Researcher: The target is a VOC family protein from Gammaproteobacteria: MANWQQNEQLADITADLPRFSDALQRFTARLGLEIAGLDADHISLRCHQNTTAERWRRGLEQCGTLLSENMINGRPICLFKLAEPVCVAHWRFHIVELPWPGEKRYPHEGWEHIEIVLPGDPATLNARALALLADDGLSQPGIVVKTSSPKGEHERLPNPTLAVTDGSVTVKFHPWSIEQIVASEQADT

The starting minibinder is: NEVEIPLSALGPEARRVMRERGMSLAQVFVAFSEAELRRLVREFSPVIRRYVRRQRREAGLPQ

This is the structural model for those sequences.
Amino acid sequence: MANWQQNEQLADITADLPRFSDALQRFTARLGLEIAGLDADHISLRCHQNTTAERWRRGLEQCGTLLSENMINGRPICLFKLAEPVCVAHWRFHIVELPWPGEKRYPHEGWEHIEIVLPGDPATLNARALALLADDGLSQPGIVVKTSSPKGEHERLPNPTLAVTDGSVTVKFHPWSIEQIVASEQADT
Amino acid sequence: NEVEIPLSALGPEARRVMRERGMSLAQVFVAFSEAELRRLVREFSPVIRRYVRRQRREAGLPQ
């Protein structure tokens, strides 16, 4: 497996990593989020064109293995496990999420978010995530909180999430590791 | 149930209630009256009101 940082198809996301790392660490500092003890299990990209997603897919397939591909709102979302990790702060991300572009346009093409695992009762995920944020961070302008929870459908694992973003980078919290989610999806097939 | 609001709209009381009662943000919007929500959030904006109405509709509650 080749190192993703040496792959020509991925040169732009390689060049983007210092920006994302700096922006993410400044954002977590603004939130008062103590990250040293937190476990994050994957990192995600955003792009604006299908052709960019297709190029990144080709590069990622040369540097790792496809773990899953799901259709969400009419577009693919792929997960890759890389031989060499994407390193941000103390985290070593072996799992990269690649969604094709949808209707929402992100301001930046490249790295956009990380996902932190908060194991425990899914019903309390929102409260547990918010408890990690400093009171001063909650008053800062320009930060949006977003929650998502599957409604009472035939979901295998209840997977509520909470995300906070400054518009440039996003931190997401979820109760299950991405490997647990992928395993539950594959058990259906 | 998707909620998207400014983080600053969440005051210390909303966080306390969520923590003490084990509630998600979406559940807070359906569990409390509008008068109670006006005390729990820092600013009860049209955006917040729209999310409250959406969550109540999805839960089968009166608008």
């Amino acid at each position: 497996m080749a190192n993703w940082q040496q792959n020509e198809q991925l040169a732009d996301i390689t060049a983007d990593l210092p920006r994302f790392s700096d922006a993410l660490q400044r954002f977590t500092a603004r939130l008062g989020l103590e990250i040293a003890g937190l476990d994050a299990d994957h990192i995600s990209l955003r792009c604006h064109q299908n052709t960019t997603a297709e190029r990144w897919r080709r590069g990622l397939e040369q540097c790792g293995t496809l773990l899953s591909e799901n259709m969400i709102n009419g577009r693919p979302i792929c997960l890759f496990k890389l031989a060499e990790p994407v390193c941000v702060a103390h985290w070593r991300f072996h799992i990269v999420e690649l969604p094709w572009p949808g209707e929402k346009r992100y301001p930046h093409e490249g790295w956009e978010h990380i996902e932190i695992v908060l194991p425990g009762d899914p019903a309390t995920l929102n409260a547990r995530a918010l408890a990690l944020l400093a009171d001063d961070g909650l008053s800062q302008p320009g930060i949006v909180v977003k929650t998502s929870s599957p409604k009472g459908e035939h979901e295998r694992l209840p997977n509520p999430t909470l995300a906070v973003t400054d518009g440039s980078v996003t931190v997401k919290f979820h109760p299950w590791s991405i490997e647990q989610i992928v395993a539950s999806e594959q058990a259906d097939t | 149930n998707e909620v998207e609001i400014p983080l600053s709209a969440l005051g210390p009381e909303a966080r306390r209630v969520m923590r003490e009662r084990g509630m998600s943000l979406a559940q807070v919007f359906v569990a409390f009256s509008e008068a109670e929500l006006r005390r729990l959030v820092r600013e009860f904006s049209p955006v917040i009101r729209r999310y409250v109405r959406r969550q109540r509709r999805e839960a089968g509650l009166p608008q």

Modeller: Every structure and effect on binding here is a computed, presumably reasonable guess, not a measurement.

Researcher: Binder loop residue R42 only grazes target S139. Is R42→L predicted to improve binding, or is it a liability?

Modeller: A severe liability, by prediction, so the starting design remains our reference, the best so far. The mutant has no reliable placement on the target, and losing so faint a contact hardly explains that.

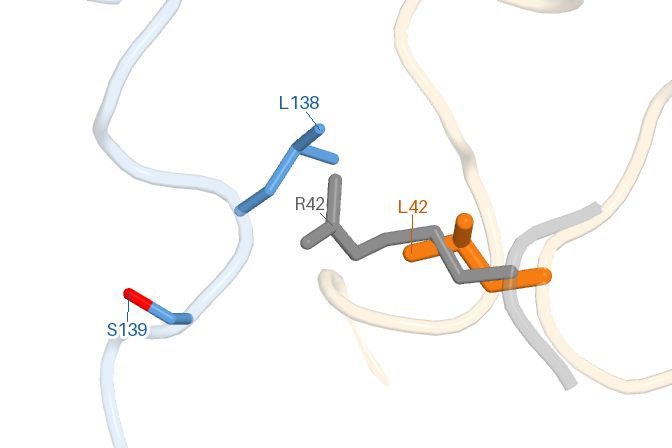
R42→L near target L138 and S139, with the old side chain gray, the new one orange and target residues blue. The close-ups each come from a single predicted structure, whose polar contacts are dashed; only those that persist from model to model count as bonds in the text.

Researcher: Binder loop residue L7 rests against target L133, L138, I143 and V145, with a backbone hydrogen bond to I143. Is L7→A favourable?

Modeller: Yes, it is predicted to be favourable and becomes the reference. A7 keeps that bond and still touches L138 and I143. Binder L10 replaces I5 in packing against target V145, while binder P12 and R15 settle against target D135. A smaller side chain may let this region seat differently.

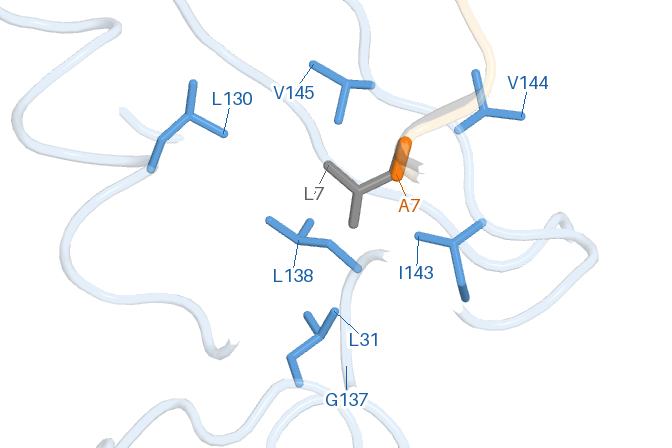
L7→A among target L130, L138, I143 and V145.

Researcher: Binder A7 now nestles against target L138 and I143. True or false: the A7→V mutant is expected to bind less tightly than the reference.

Modeller: True, far less tightly in the prediction, with no dependable bound arrangement. Size alone is an unlikely cause, since the larger leucine fits. Valine's branching next to the backbone may strain the loop.

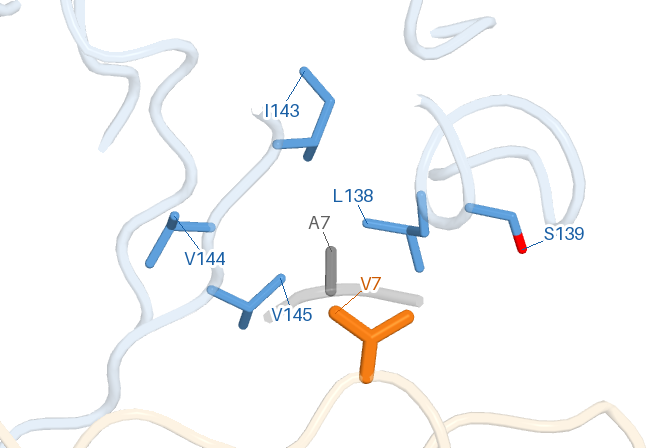
A7→V near target L138, I143 and V145.

Researcher: In this reference, binder R42 forms a salt bridge with D135 on a target helix. Does R42→E make a weaker binder?

Modeller: Yes, a much weaker one is predicted, and its placement is uncertain. Glutamate could repel D135, though the result with neutral leucine suggests that losing arginine itself matters.

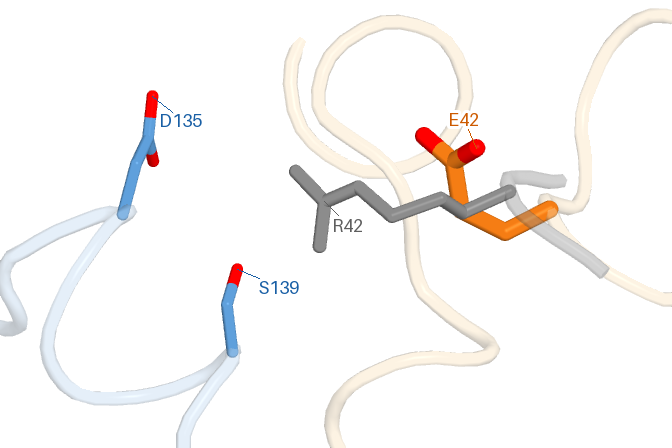
R42→E near target D135 and S139.

Researcher: L25, in the binder's second helix, leans on target T147 and hydrogen-bonds to target N126 through its backbone. Does L25→Y render the binder less effective?

Modeller: Yes, far less effective as modelled. No trustworthy complex emerges, perhaps because the aromatic ring needs more room than this spot offers.

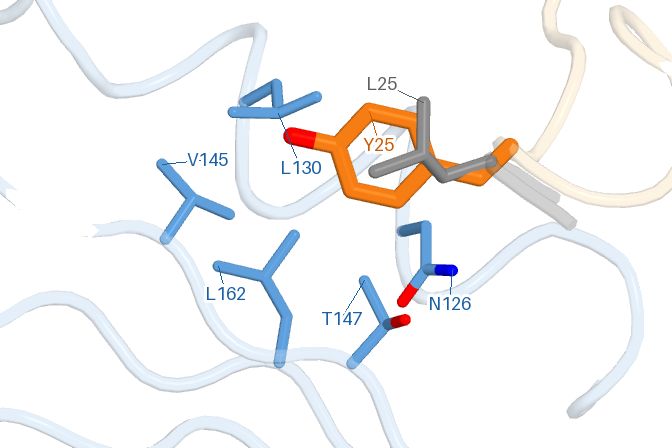
L25→Y near target N126, L130, V145 and T147.

Researcher: P12, in the binder's first helix, lies against target D135. Does P12→N improve binding, or is it a liability?

Modeller: It is a large predicted liability. N12 hydrogen-bonds to D135, and binder R15 gains hydrogen bonds to the backbone of target L130 and L133. However, D135 loses its packing with R15 and its salt bridge with binder R42. Proline's rigidity may hold that arrangement together.

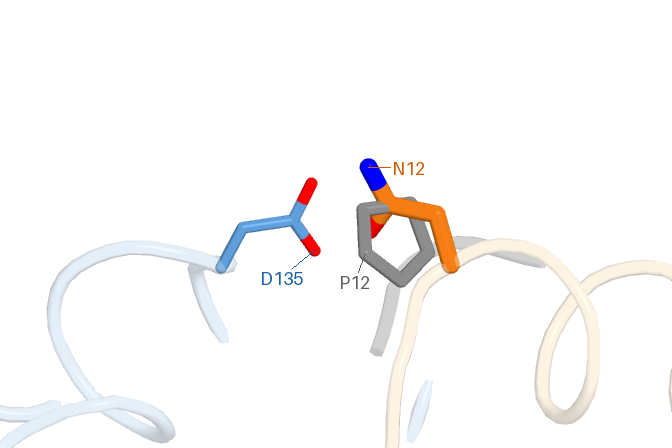
P12→N beside target D135.

Researcher: Binder loop residue S8 touches target S139 and shares a backbone hydrogen bond with target L138. Is S8→R a favourable substitution?

Modeller: Yes, it is computed to be favourable, and joins A7 in the reference. R8 makes the same contacts, so they don't explain the gain.

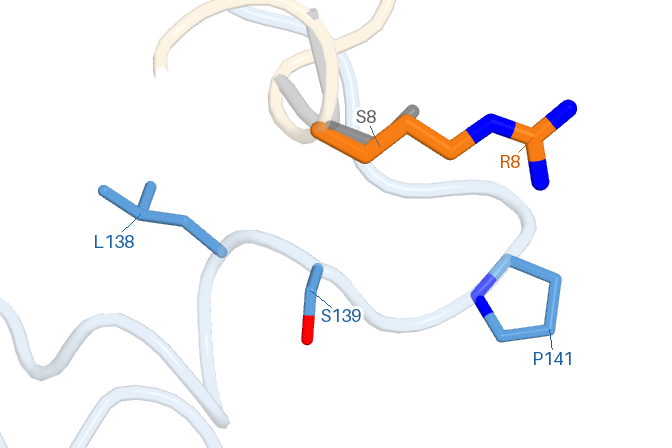
S8→R near target L138, S139 and P141.

Researcher: M18, in the binder's first helix, sits against target helix residues N126 and L130. True or false: M18→Y loosens predicted binding.

Modeller: True, predicted binding is much looser, and the mutant cannot be placed with confidence. Flexible methionine probably follows this surface in a way a rigid ring cannot.

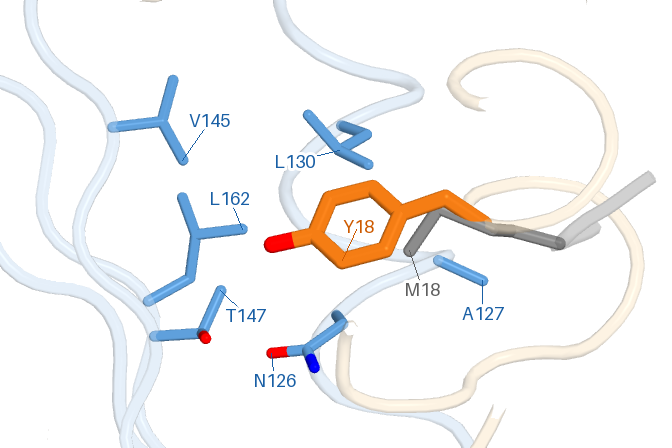
M18→Y near target N126, A127 and L130.

Researcher: Binder R8 has that backbone bond to target L138 and touches S139. Does R8→G make a weaker binder?

Modeller: Yes, far weaker by prediction, with no settled position on the target. Glycine can form the same bond in principle, but may leave the loop too mobile.

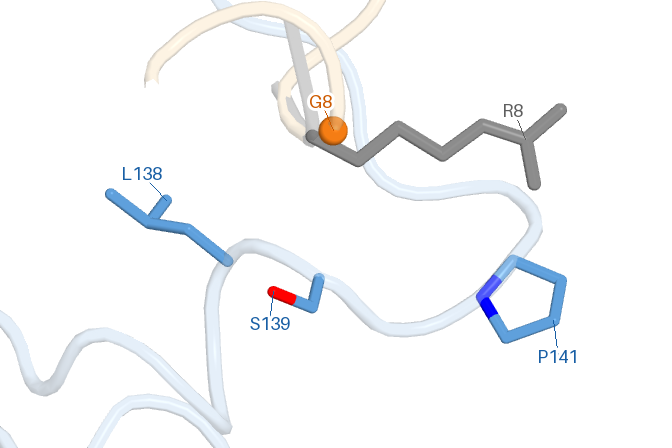
R8→G near target L138, S139 and P141.

Researcher: With R8 present, binder A7 touches target L138, I143 and V144, still bonding to I143's backbone. Does A7→V render this version less effective?

Modeller: Yes, much less effective in the prediction, again without a reliable complex. The apparent intolerance of valine holds with either serine or arginine next door.

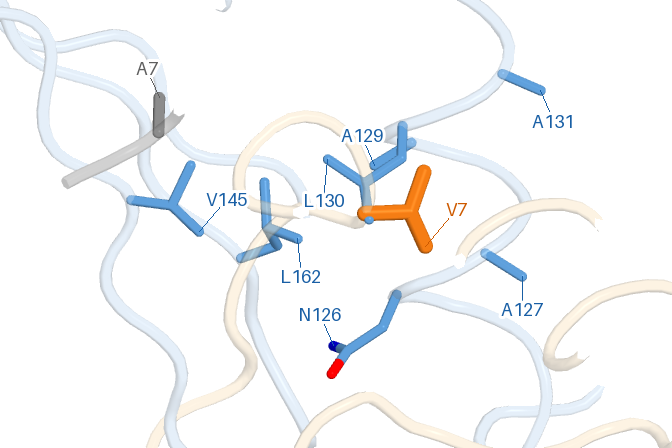
A7→V laid onto the earlier design's pose, with target N126, L130, V145 and L162.

Researcher: P6, in the binder's strand, just brushes target I143 and V144. Is P6→D an improvement or a liability?

Modeller: A major predicted liability, leaving the bound arrangement unresolved. Proline may shape the entry into the loop, or a charge may suit those nonpolar neighbours poorly.

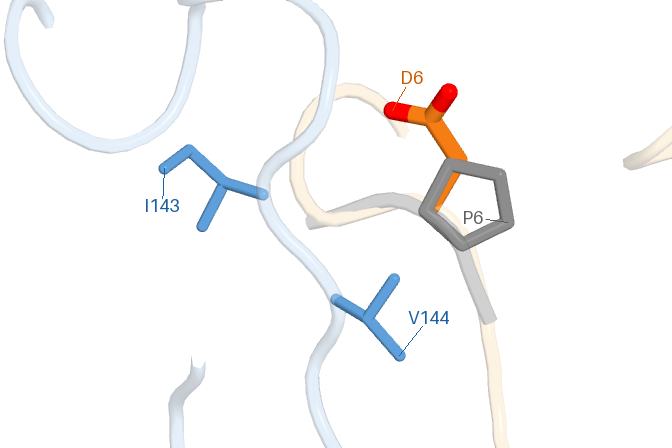
P6→D beside target I143 and V144.

Researcher: Binder loop residue G11 makes only glancing contact with target D135. Is G11→A favourable?

Modeller: No, it is predicted to be unfavourable. A11 has no consistent target contact. Binder R15 gains a hydrogen bond to target L133's backbone, but binder L10 leaves target V145, and binder R42 loses its bridge to D135. Glycine may allow a turn that alanine resists.

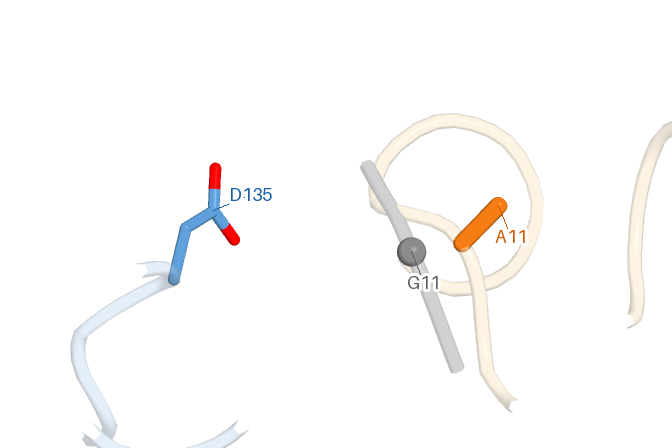
G11→A near target D135.

Researcher: Binder strand residue V3 pairs backbone to backbone with target T147. True or false: the V3→I mutant is expected to bind less tightly.

Modeller: False; it is predicted to bind more tightly, so the reference now carries I3, A7 and R8. The backbone bond persists. Both side chains suit a strand, and the contacts don't reveal why isoleucine does better.

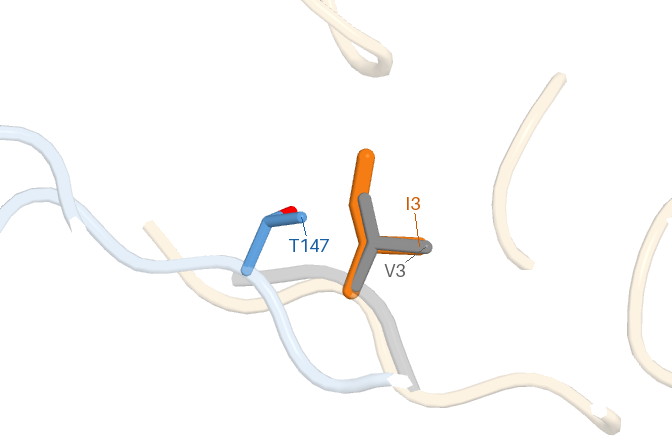
V3→I beside target T147.

Researcher: Binder M18 still rests on target N126 and L130. Does M18→T make a weaker binder?

Modeller: Yes, far weaker as computed, with no convincing placement. Threonine is short, polar and less suited to helices. Together with tyrosine, it suggests a need for flexible, nonpolar reach.

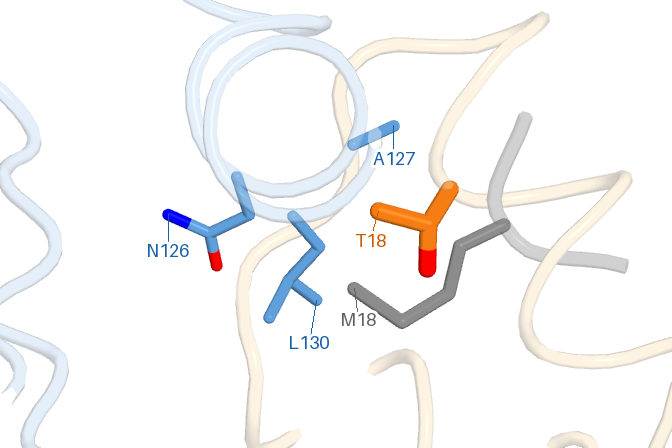
M18→T laid onto the earlier design's pose, with target N126, A127 and L130.

Researcher: Binder L25 retains its contacts with target N126 and T147. Does L25→M render the binder less effective?

Modeller: Yes, it is predicted to be less effective. M25 keeps both contacts and binder R42 gains a hydrogen bond to target S139, but binder L10 loses target V145. Leucine's shape may seat the binder better than either methionine or tyrosine.

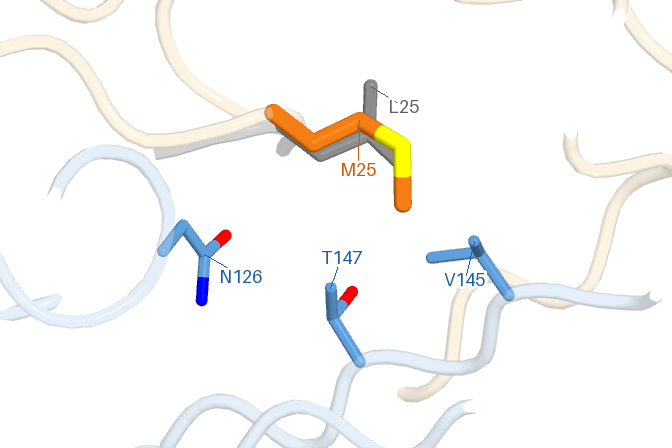
L25→M near target N126, V145 and T147.

Researcher: R15, in the binder's first helix, lies against target L130, D135 and L138, forming a salt bridge with D135. Does R15→E improve binding, or is it a liability?

Modeller: It is a heavy predicted liability. E15 scarcely reaches those residues, and binder L10, P12 and S24 lose their packing with target V145, D135 and N126, respectively. A new salt bridge from binder E4 to target K104 doesn't compensate. Repulsion from D135 probably unseats the helix.

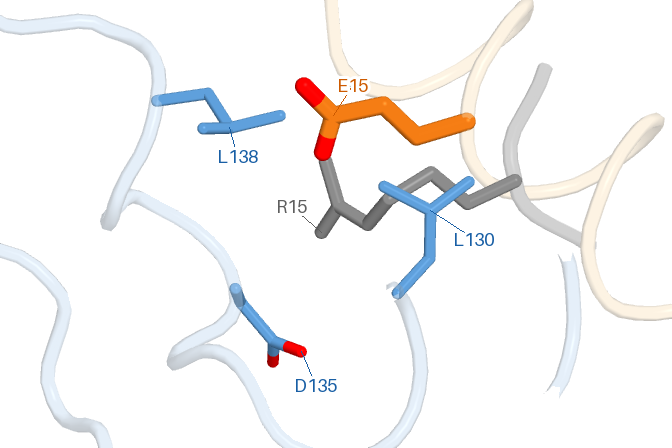
R15→E near target L130, D135 and L138.

Researcher: Binder loop residue F44 has no lasting contact with the target. Is F44→Y favourable?

Modeller: It is predicted to be neutral, so the reference keeps F44. Y44 makes no consistent contact either, which probably explains why the added hydroxyl matters little.

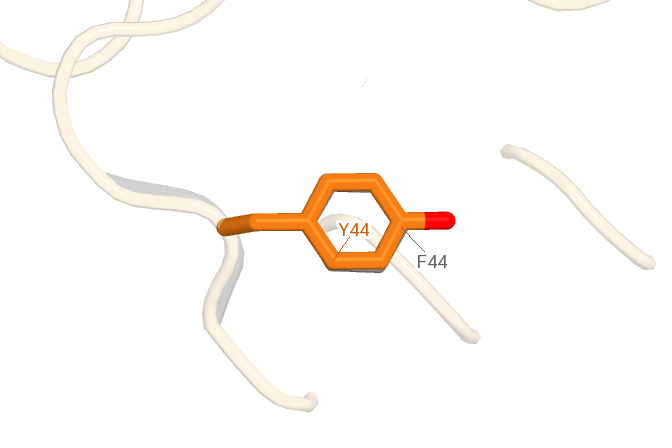
F44→Y, with no target residue close enough to be drawn.

Researcher: Which design is best overall?

Modeller: The one combining V3→I, L7→A and S8→R, predicted to bind far better than the start, with a confidently modelled interface: NEIEIPARALGPEARRVMRERGMSLAQVFVAFSEAELRRLVREFSPVIRRYVRRQRREAGLPQ

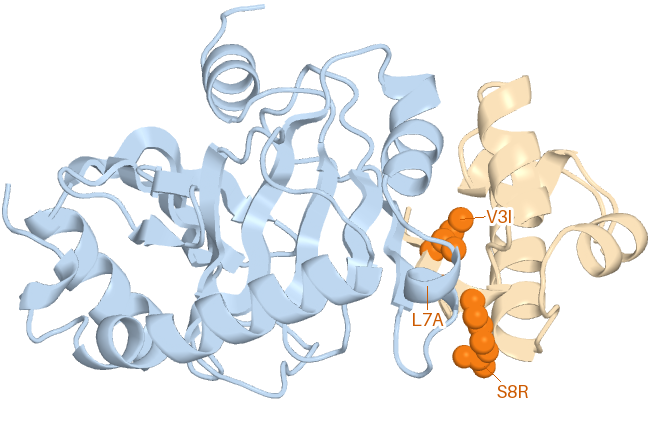
The whole final complex, with the target pale blue, the binder pale orange and side chains that differ from the start as orange spheres.

Researcher: What does this target want from a binder?

Modeller: The predictions favour backbone pairing from binder N1, I3 and I5 to target S149, T147 and V145, continued by binder A7 and R8 to target I143 and L138. Along that binder stretch, they prefer isoleucine at 3, proline at 6, small alanine at 7 and arginine at 8.

Beside it, they favour well-fitting nonpolar side chains: binder L10 on target L130 and V145, flexible M18 on target N126 and L130, and L25 on target T147. Target D135 is best met by positive charge from binder R15 and R42, with binder G11 and P12 probably setting the local shape.

They argue against acidic residues at binder positions 6, 15 and 42, leucine at 42, valine at 7, glycine at 8, and the replacements tried at 11, 12, 18 and 25. An extra hydrogen bond or salt bridge is no assurance of better predicted binding when existing packing is lost.